Sequence variation in a nanobody directed at a PrcB family protein

The target is a protease complex subunit PrcB family protein from Eubacteriales.

Target sequence: MVKENKEKTGDIEYTVVKEEELPKELQKQIEQKKEDPMKISYGDQGMLYIVRGYGEKDTEGYQAEVRELYETKNAIYIRTYLKGPESEEEAKEKKTCPYVAVKMPYSAKKIRFDE

Starting nanobody, numbered sequentially along the chain: QLQLVESGGGLVQPGGSLRLSCEASGSTFSTYAMAWYRQAPGKQRELVAWIFSSGYTYYADSVKGRFTISRDNAKNTVYLQMNSLRPEDTAIYYCAAYLHWGHDFTEHWGKGTPVTVSS

Structure prediction before any mutation:
């Protein structure tokens, strides 16, 4: 892994986006890949979409959240967190594929998914 | 896999016009966001304009109203029409192509075409 300068150069204004509001092509990518951990970016119409999925889970109750989204000189860094079910009722048995998607103004930088 | 070749640069008087072209080789040109950047002597490279596969455009404030970016997907070419040129537009102009797809980010750069605006 090549270390990059993580010196933050600016905040990014972003919005968490529901699946039905994502571009159709991005929805297709998510549907094809969501059963495995996924890290996806997609750019069009002046927007950059970033998706982090945690693969298939055996229960409900998982929620993927964005912890941090910022840019540096050379890259965009996104940190996400998977919150698991905290009770037996939340952990109802059902196959699910938790993910989070955001949109931000387009930026011609690579995306680094940080943990 | 995507190669970019710029042309159309040269010497022009203030107030004049130039049209830059960037021809791409490759069957995936239409999926790329295309951009023009410029770099003046002693300065950092800066964005001039973007054009996306959808046709959506964006311009740096310093060139709005004077420059127009366009693309012709049938010819694998992106253009920059530069009008009302000023000495501060003097730079090497670079064509770039960007694609975010899956977990990949792909970028390609041309070699640049010099533009000099001078009496």
């Amino acid at each position: 892994m090549v270390k990059e300068n993580k010196e933050k150069t600016g905040d990014i204004e972003y919005t968490v986006v529901k699946e039905e509001e994502l571009p159709k092509e991005l929805q297709k990518q998510i549907e094809q890949k969501k059963e495995d951990p996924m890290k996806i970016s997609y750019g069009d119409q002046g927007m950059l979409y970033i998706v982090r999925g945690y693969g298939e889970k055996d229960t409900e109750g998982y929620q993927a959240e964005v912890r941090e989204l910022y840019e540096t000189k050379n890259a965009i860094y996104i940190r996400t967190y998977l919150k698991g079910p905290e009770s037996e009722e939340e952990a109802k048995e059902k196959k699910t594929c938790p993910y989070v998607a955001v949109k931000m103004p387009y930026s011609a930088k690579k995306i680094r998914f940080d943990e | 896999q995507l190669q970019l070749v710029e042309s159309g640069g040269g010497l022009v008087q203030p107030g004049g016009s130039l049209r830059l072209s960037c021809e791409a080789s490759g069957s995936t040109f239409s999926t790329y966001a295309m951009a023009w950047y410029r770099q003046a002597p002693g300065k950092q490279r800066e964005l001039v304009a973007w054009i996306f596969s959808s046709g959506y455009t964006y311009y740096a404030d310093s060139v709005k109203g004077r420059f127009t970016i366009s693309r012709d997907n049938a010819k694998n070419t992106v253009y920059l029409q530069m009008n009302s040129l000023r000495p501060e537009d003097t730079a090497i102009y670079y064509c770039a192509a960007y694609l975010h797809w899956g977990h990949d980010f792909t970028e390609h750069w041309g070699k640049g075409t010099p533009v000099t605006v001078s009496s």

All structures and binding outcomes described here are computed predictions rather than experimental observations.

1. The first design introduces His103Trp into the nanobody's CDR3, where the histidine rests against target Lys39. Its rank is essentially unchanged, and the starting nanobody remains the parent sequence. The tryptophan only grazes target Lys39 and Ile111, while binder Trp101 loses its contact with target Tyr42. The larger ring appears to find little additional surface to cover.

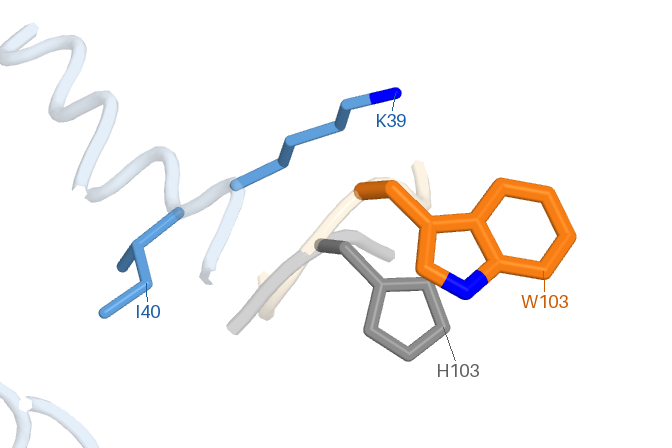
His103Trp beside target Lys39 and Ile40, with the old side chain in gray, the new one in orange and target residues in blue. Only one of the repeated predictions is pictured each time, with dashes for its possible hydrogen bonds; the text counts only contacts that most of the models share.

2. His100Leu replaces a CDR3 histidine that lies among target Ser41, Tyr42, Leu48 and Tyr106 and forms hydrogen bonds to Tyr106 and the backbone of Lys109. The mutation is predicted to impair binding and is discarded. No reliable bound arrangement emerges, but leucine cannot form side-chain hydrogen bonds, which suggests that hydrophobic contact alone is insufficient here.

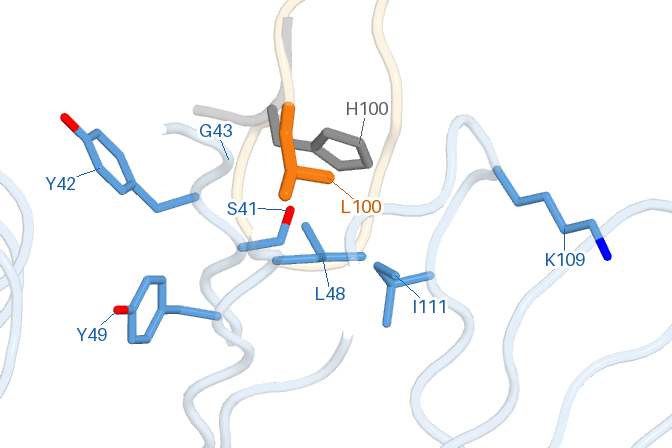
His100Leu overlaid on the earlier pose, near target Ser41, Tyr42, Leu48 and Lys109.

3. In CDR2, Phe52Tyr adds a hydroxyl to a ring that contacts target Asp44, Gly46 and Tyr106. This design ranks lower than the parent sequence, and its position on the target is uncertain. The hydroxyl may crowd the site or be partly buried without a suitable partner.

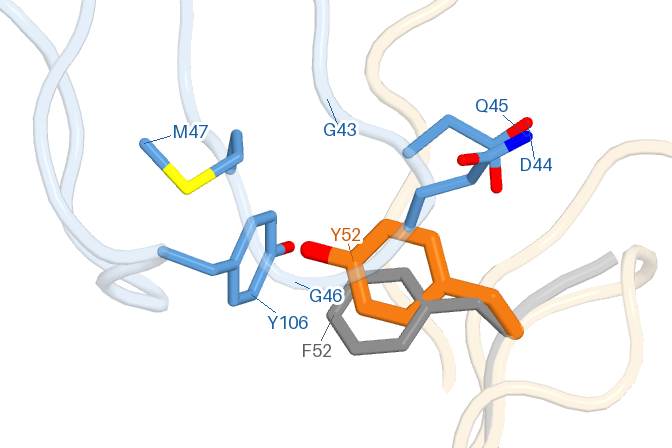
Phe52Tyr superimposed on the earlier pose, with target Asp44, Gly46 and Tyr106.

4. Phe52Gln is combined with Trp101Lys. Binder Phe52 touches target Asp44, Gly46 and Tyr106, while Trp101 in CDR3 lies against target Glu25, Gln29 and Tyr42 and shares a main-chain hydrogen bond with Ser41. The pair is predicted to bind worse, and no dependable complex is obtained. Exchanging aromatic rings for flexible polar chains probably sacrifices packing, although the effects of the two mutations cannot be separated.

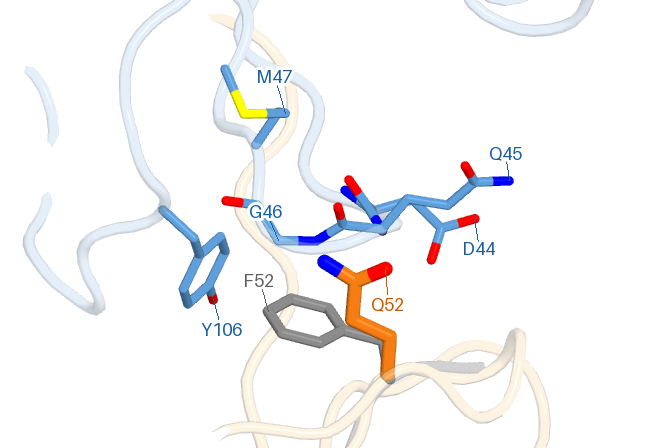
Phe52Gln placed on the earlier pose, alongside target Asp44, Gln45, Gly46 and Tyr106.

5. Ala33Tyr enlarges a CDR1 residue that just reaches target Tyr106, and Tyr56Phe removes the hydroxyl from a CDR2 ring lying on target Gln45 and Gly46. Together they are predicted to be damaging, so neither is kept. The binding geometry is unresolved. Crowding at position 33 and the loss of a polar group at position 56 are both possible causes.

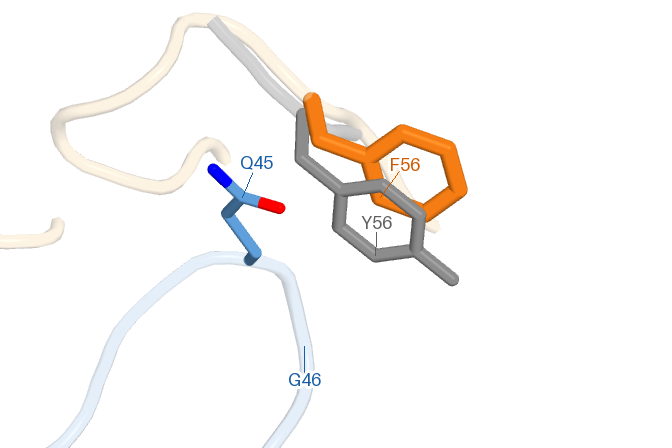
Tyr56Phe overlaid on the earlier pose, next to target Gln45 and Gly46.

6. Ser54Gly removes a CDR2 side chain from a position that is hydrogen-bonded to target Asp44. The modelled interface improves, and this design becomes the parent sequence. Gly54 merely brushes target Gln45, but elsewhere binder Trp50 gains contact with target Ala108, and binder His103 forms a hydrogen bond to the backbone of target Lys39. Glycine allows backbone conformations unfavorable to other residues, so it may let the nanobody settle more comfortably across the site.

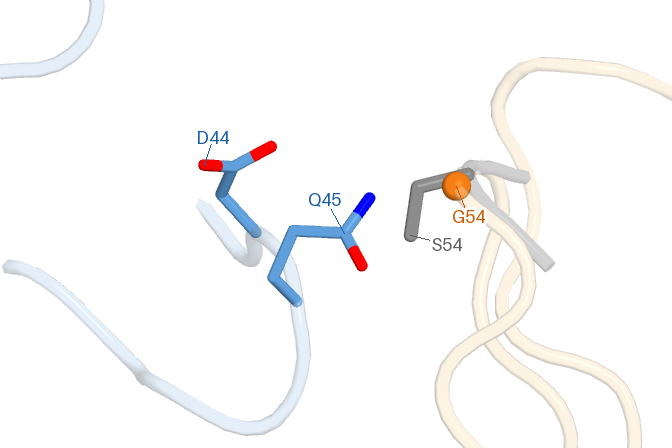
Ser54Gly with target Asp44 and Gln45.

7. Phe105Trp expands the CDR3 ring that sits against the target loop formed by Ala108, Lys109 and Lys110. The design ranks far lower than the new parent sequence and cannot be placed on the target with confidence. The fused indole ring is plausibly too large, or unsuitably shaped, for the space phenylalanine occupies.

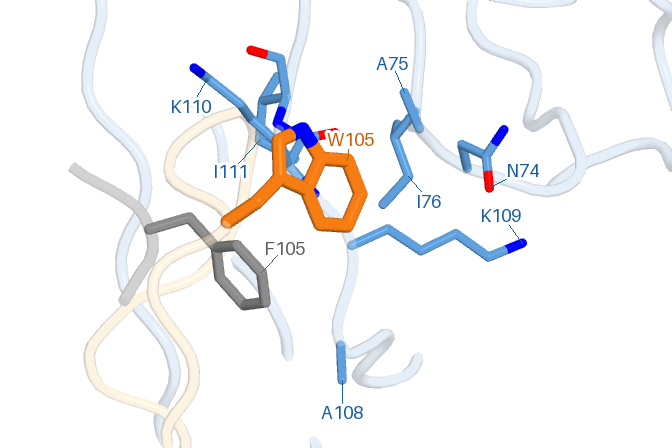
Phe105Trp superimposed on the earlier pose, near target Ala108, Lys109, Lys110 and Ile111.

8. Phe105Asp puts a short, acidic side chain in place of the same ring, beside target Ala108, Lys109 and Lys110. Predicted binding is much worse, with no well-defined complex. Although the neighboring lysines might seem to invite a negative charge, lysine also offers a long hydrocarbon stem, and this loop probably rewards a broad packing surface more than a carboxylate.

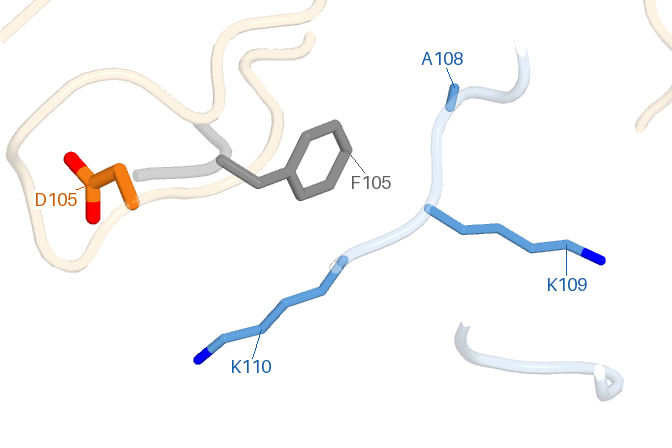
Phe105Asp placed on the earlier pose, facing target Ala108, Lys109 and Lys110.

9. Trp101Met alters the binder residue that spans target Glu25 and Gln29, on a helix, and Tyr42, on a strand, while pairing with the main chain of Ser41. The mutation is predicted to be severely damaging, and the resulting contacts are too uncertain to assign. Methionine retains the backbone groups needed for that pairing, so the likelier loss is the wide, rigid face of the indole.

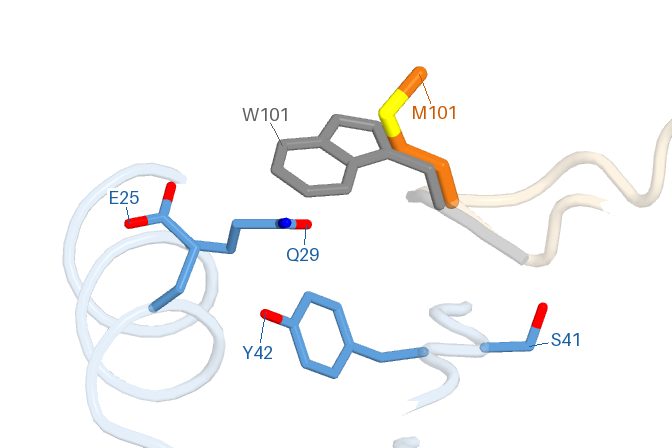
Trp101Met with target Glu25, Gln29, Ser41 and Tyr42.

10. Phe105Leu substitutes an aliphatic side chain for the ring contacting target Ala108, Lys109 and Lys110. The modelled interface deteriorates sharply, leaving no trustworthy pose, and phenylalanine is retained. Taken with the tryptophan and aspartate designs, this suggests that hydrophobicity is not enough and that the loop prefers a flat ring of about phenylalanine's size.

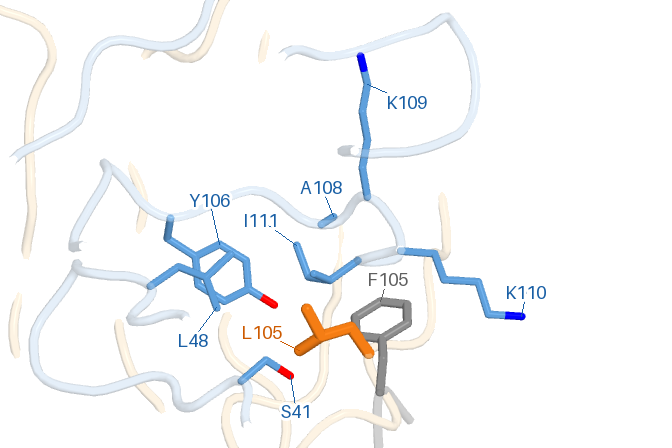
Phe105Leu among target Tyr106, Ala108, Lys109 and Lys110.

11. His103Glu changes the CDR3 residue that now both leans on target Lys39 and forms a hydrogen bond to its backbone. The mutation is predicted to be advantageous and joins Ser54Gly in the parent sequence. Glu103 keeps the contact with Lys39 but gives up the hydrogen bond. Attraction between the carboxylate and the lysine is a reasonable explanation, although no salt bridge is identified and the contacts alone do not account for the gain.

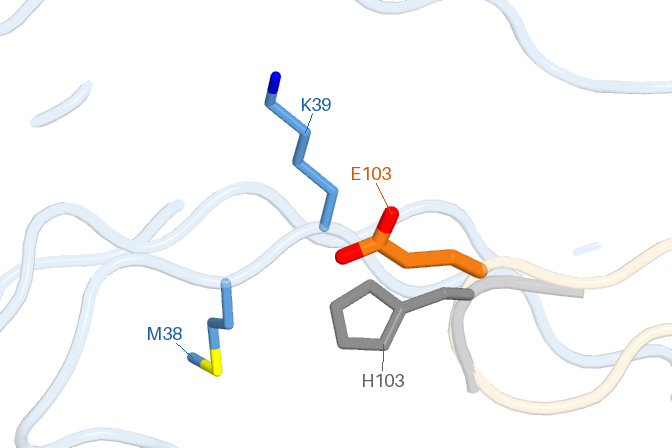
His103Glu beside target Met38 and Lys39.

12. Phe52Tyr is made in the updated parent sequence, where the phenylalanine touches target Gln45, Gly46 and Tyr106. As in the third design, it ranks lower. Tyr52 stays against Gly46 and Tyr106 but loses Gln45, while binder Ala33 comes into contact with target Tyr106. Accommodating the hydroxyl may shift the ring away from part of the target loop.

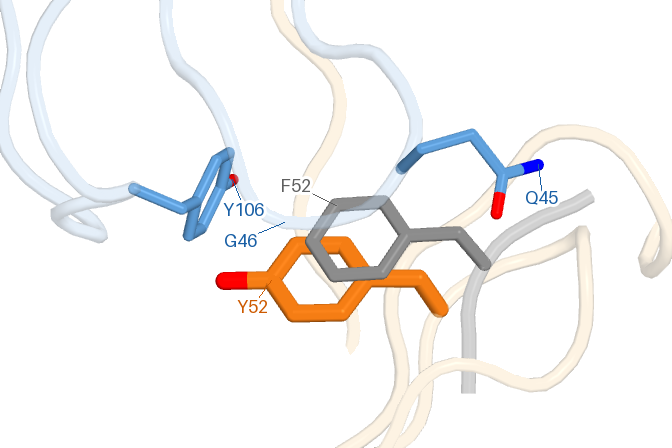
Phe52Tyr with target Gln45, Gly46 and Tyr106.

13. Phe52Thr trades that ring, with its contacts to target Gln45, Gly46 and Tyr106, for a small, branched side chain. This design is predicted to bind far worse. Thr52 reaches only Tyr106, and although binder Ala33 now also meets that target tyrosine, binder His100 loses its hydrogen bond to it. Phenylalanine therefore seems both to bridge the target loop and Tyr106 and to support the adjacent CDR3 geometry.

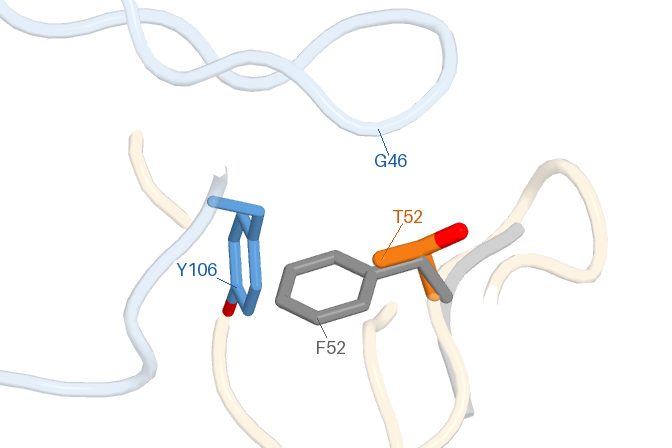
Phe52Thr near target Gly46 and Tyr106, with the old binder overlaid on the new pose.

14. His100Ser shortens the binder residue lodged among target Ser41, Tyr42, Leu48 and Tyr106, with hydrogen bonds to Tyr106 and the Lys109 backbone. The mutation is predicted to impair binding greatly, and the bound orientation is left undetermined. Serine is polar but presumably too short to fill the site or reach the same partners, so polarity alone also appears insufficient.

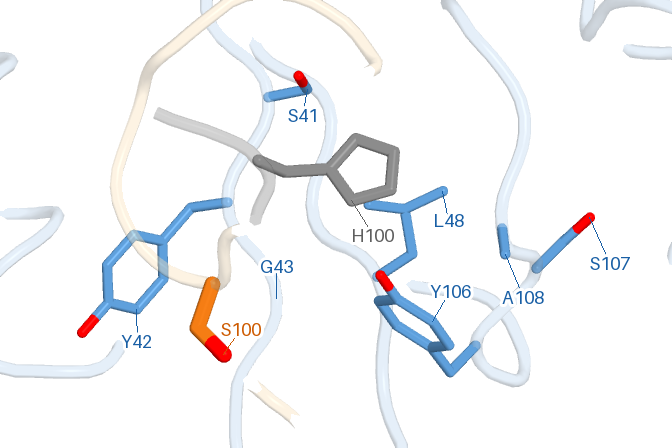
His100Ser superimposed on the earlier pose, among target Ser41, Tyr42, Leu48 and Tyr106.

15. Tyr56Asn accompanies His100Ile. Binder Tyr56 covers target Gln45 and Gly46 and bonds to Gln45 through its own backbone, while His100 makes its polar contacts with target Tyr106 and Lys109 from the site beside Leu48. The design ranks far lower and yields no credible binding mode. Isoleucine, like leucine, cannot reproduce the histidine's hydrogen bonds, but removal of the ring at position 56 may contribute as well.

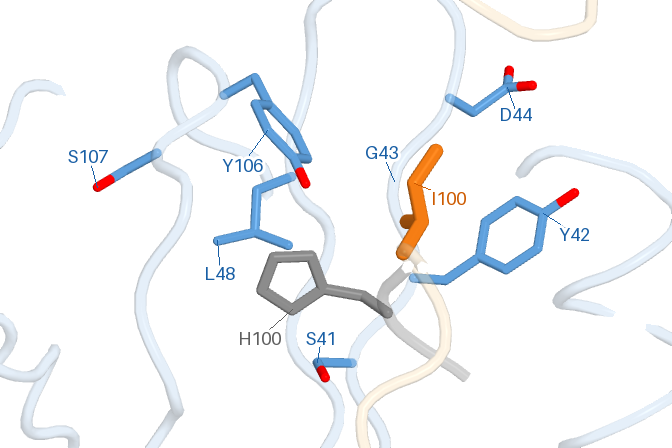
His100Ile placed on the earlier pose, near target Ser41, Tyr42, Leu48 and Tyr106.

16. Gly55Ser adds a small side chain at a CDR2 position in marginal contact with target Gln45. It is predicted to be tolerated, with no appreciable change in rank, and is not carried forward. Ser55 makes no persistent contact with the target, consistent with a position at the edge of the interface.

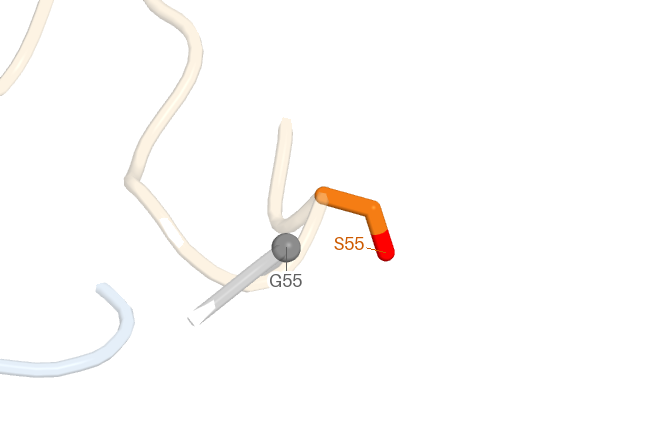
Gly55Ser, with no target residue close enough to be drawn.

17. Phe52Met and His100Phe are introduced together. Both original residues touch target Tyr106, with Phe52 also meeting Gln45 and Gly46, and His100 meeting Ser41, Tyr42, Leu48 and the Lys109 backbone. The modelled interface deteriorates markedly, and no reliable placement is found. Phenylalanine offers a ring without histidine's hydrogen-bonding nitrogens, and methionine lacks a flat face. Either could be responsible.

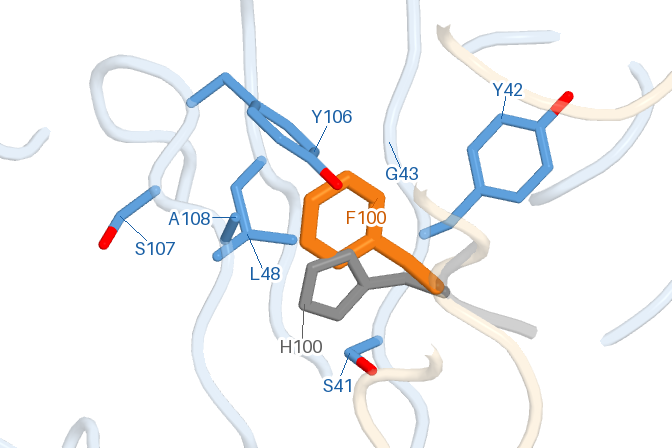
His100Phe overlaid on the earlier pose, with target Ser41, Tyr42, Leu48 and Tyr106.

18. Tyr98Phe removes a hydroxyl from a CDR3 ring touching target Ala108, while Phe105Tyr adds one to the ring against target Ala108, Lys109 and Lys110. The combination is predicted to improve binding, and both mutations are retained. Each ring preserves its packing, and Tyr105 gains a hydrogen bond to the backbone of target Ala108. That bond is a plausible source of the gain, but neither mutation is tested alone, so the benefit can be assigned only to the pair.

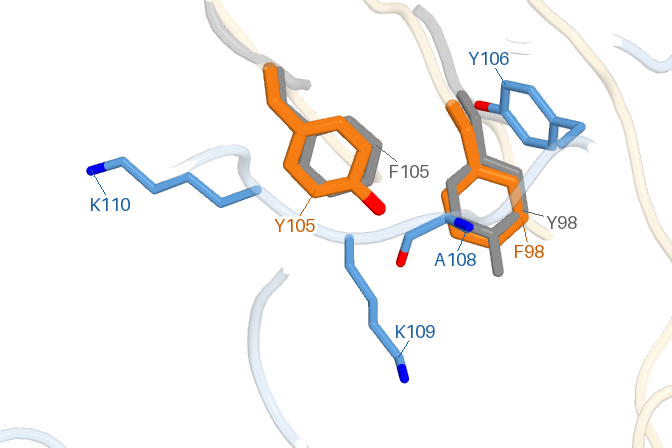
Phe105Tyr and Tyr98Phe with target Tyr106, Ala108, Lys109 and Lys110.

The best design overall carries Ser54Gly, Tyr98Phe, His103Glu and Phe105Tyr. It ranks far higher than the starting nanobody, and its interface is predicted with moderate confidence.

Final sequence: QLQLVESGGGLVQPGGSLRLSCEASGSTFSTYAMAWYRQAPGKQRELVAWIFSGGYTYYADSVKGRFTISRDNAKNTVYLQMNSLRPEDTAIYYCAAFLHWGEDYTEHWGKGTPVTVSS

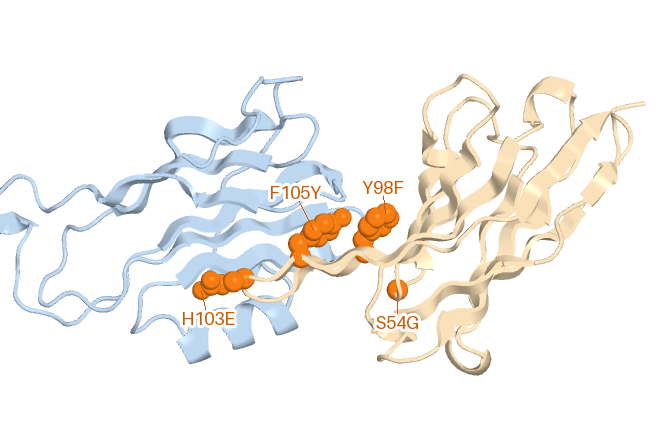
The whole final complex, with the target in pale blue, the binder in pale orange and the side chains that differ from the start as orange spheres.

Against this target, the predictions favor an interface centered on CDR3. Binder position 100 is best served by histidine, which combines packing among target Ser41, Tyr42, Leu48 and Tyr106 with hydrogen bonds to Tyr106 and the Lys109 backbone. Position 101 favors tryptophan, spanning target Glu25, Gln29 and Tyr42, while its main chain and that of binder Gly102 pair with target Ser41. At position 103, glutamate is preferred beside target Lys39. Position 105 calls for a single aromatic ring against the target loop from Ala108 to Lys110, with tyrosine ranking best when accompanied by binder Phe98.

In CDR2, the models favor phenylalanine at position 52, between target Gln45, Gly46 and Tyr106, and glycine at position 54, whose backbone bonds to Gln45 in the final complex. Binder Trp50 and Tyr56 add contacts with target Tyr106 and the Gln45 loop respectively, although their individual importance is untested. Tryptophan at position 103 and serine at position 55 bring no predicted benefit. The predictions argue against replacing binder His100 or Trp101, against shrinking Phe52 or giving it a hydroxyl, and against an acidic, aliphatic or fused-ring side chain at position 105.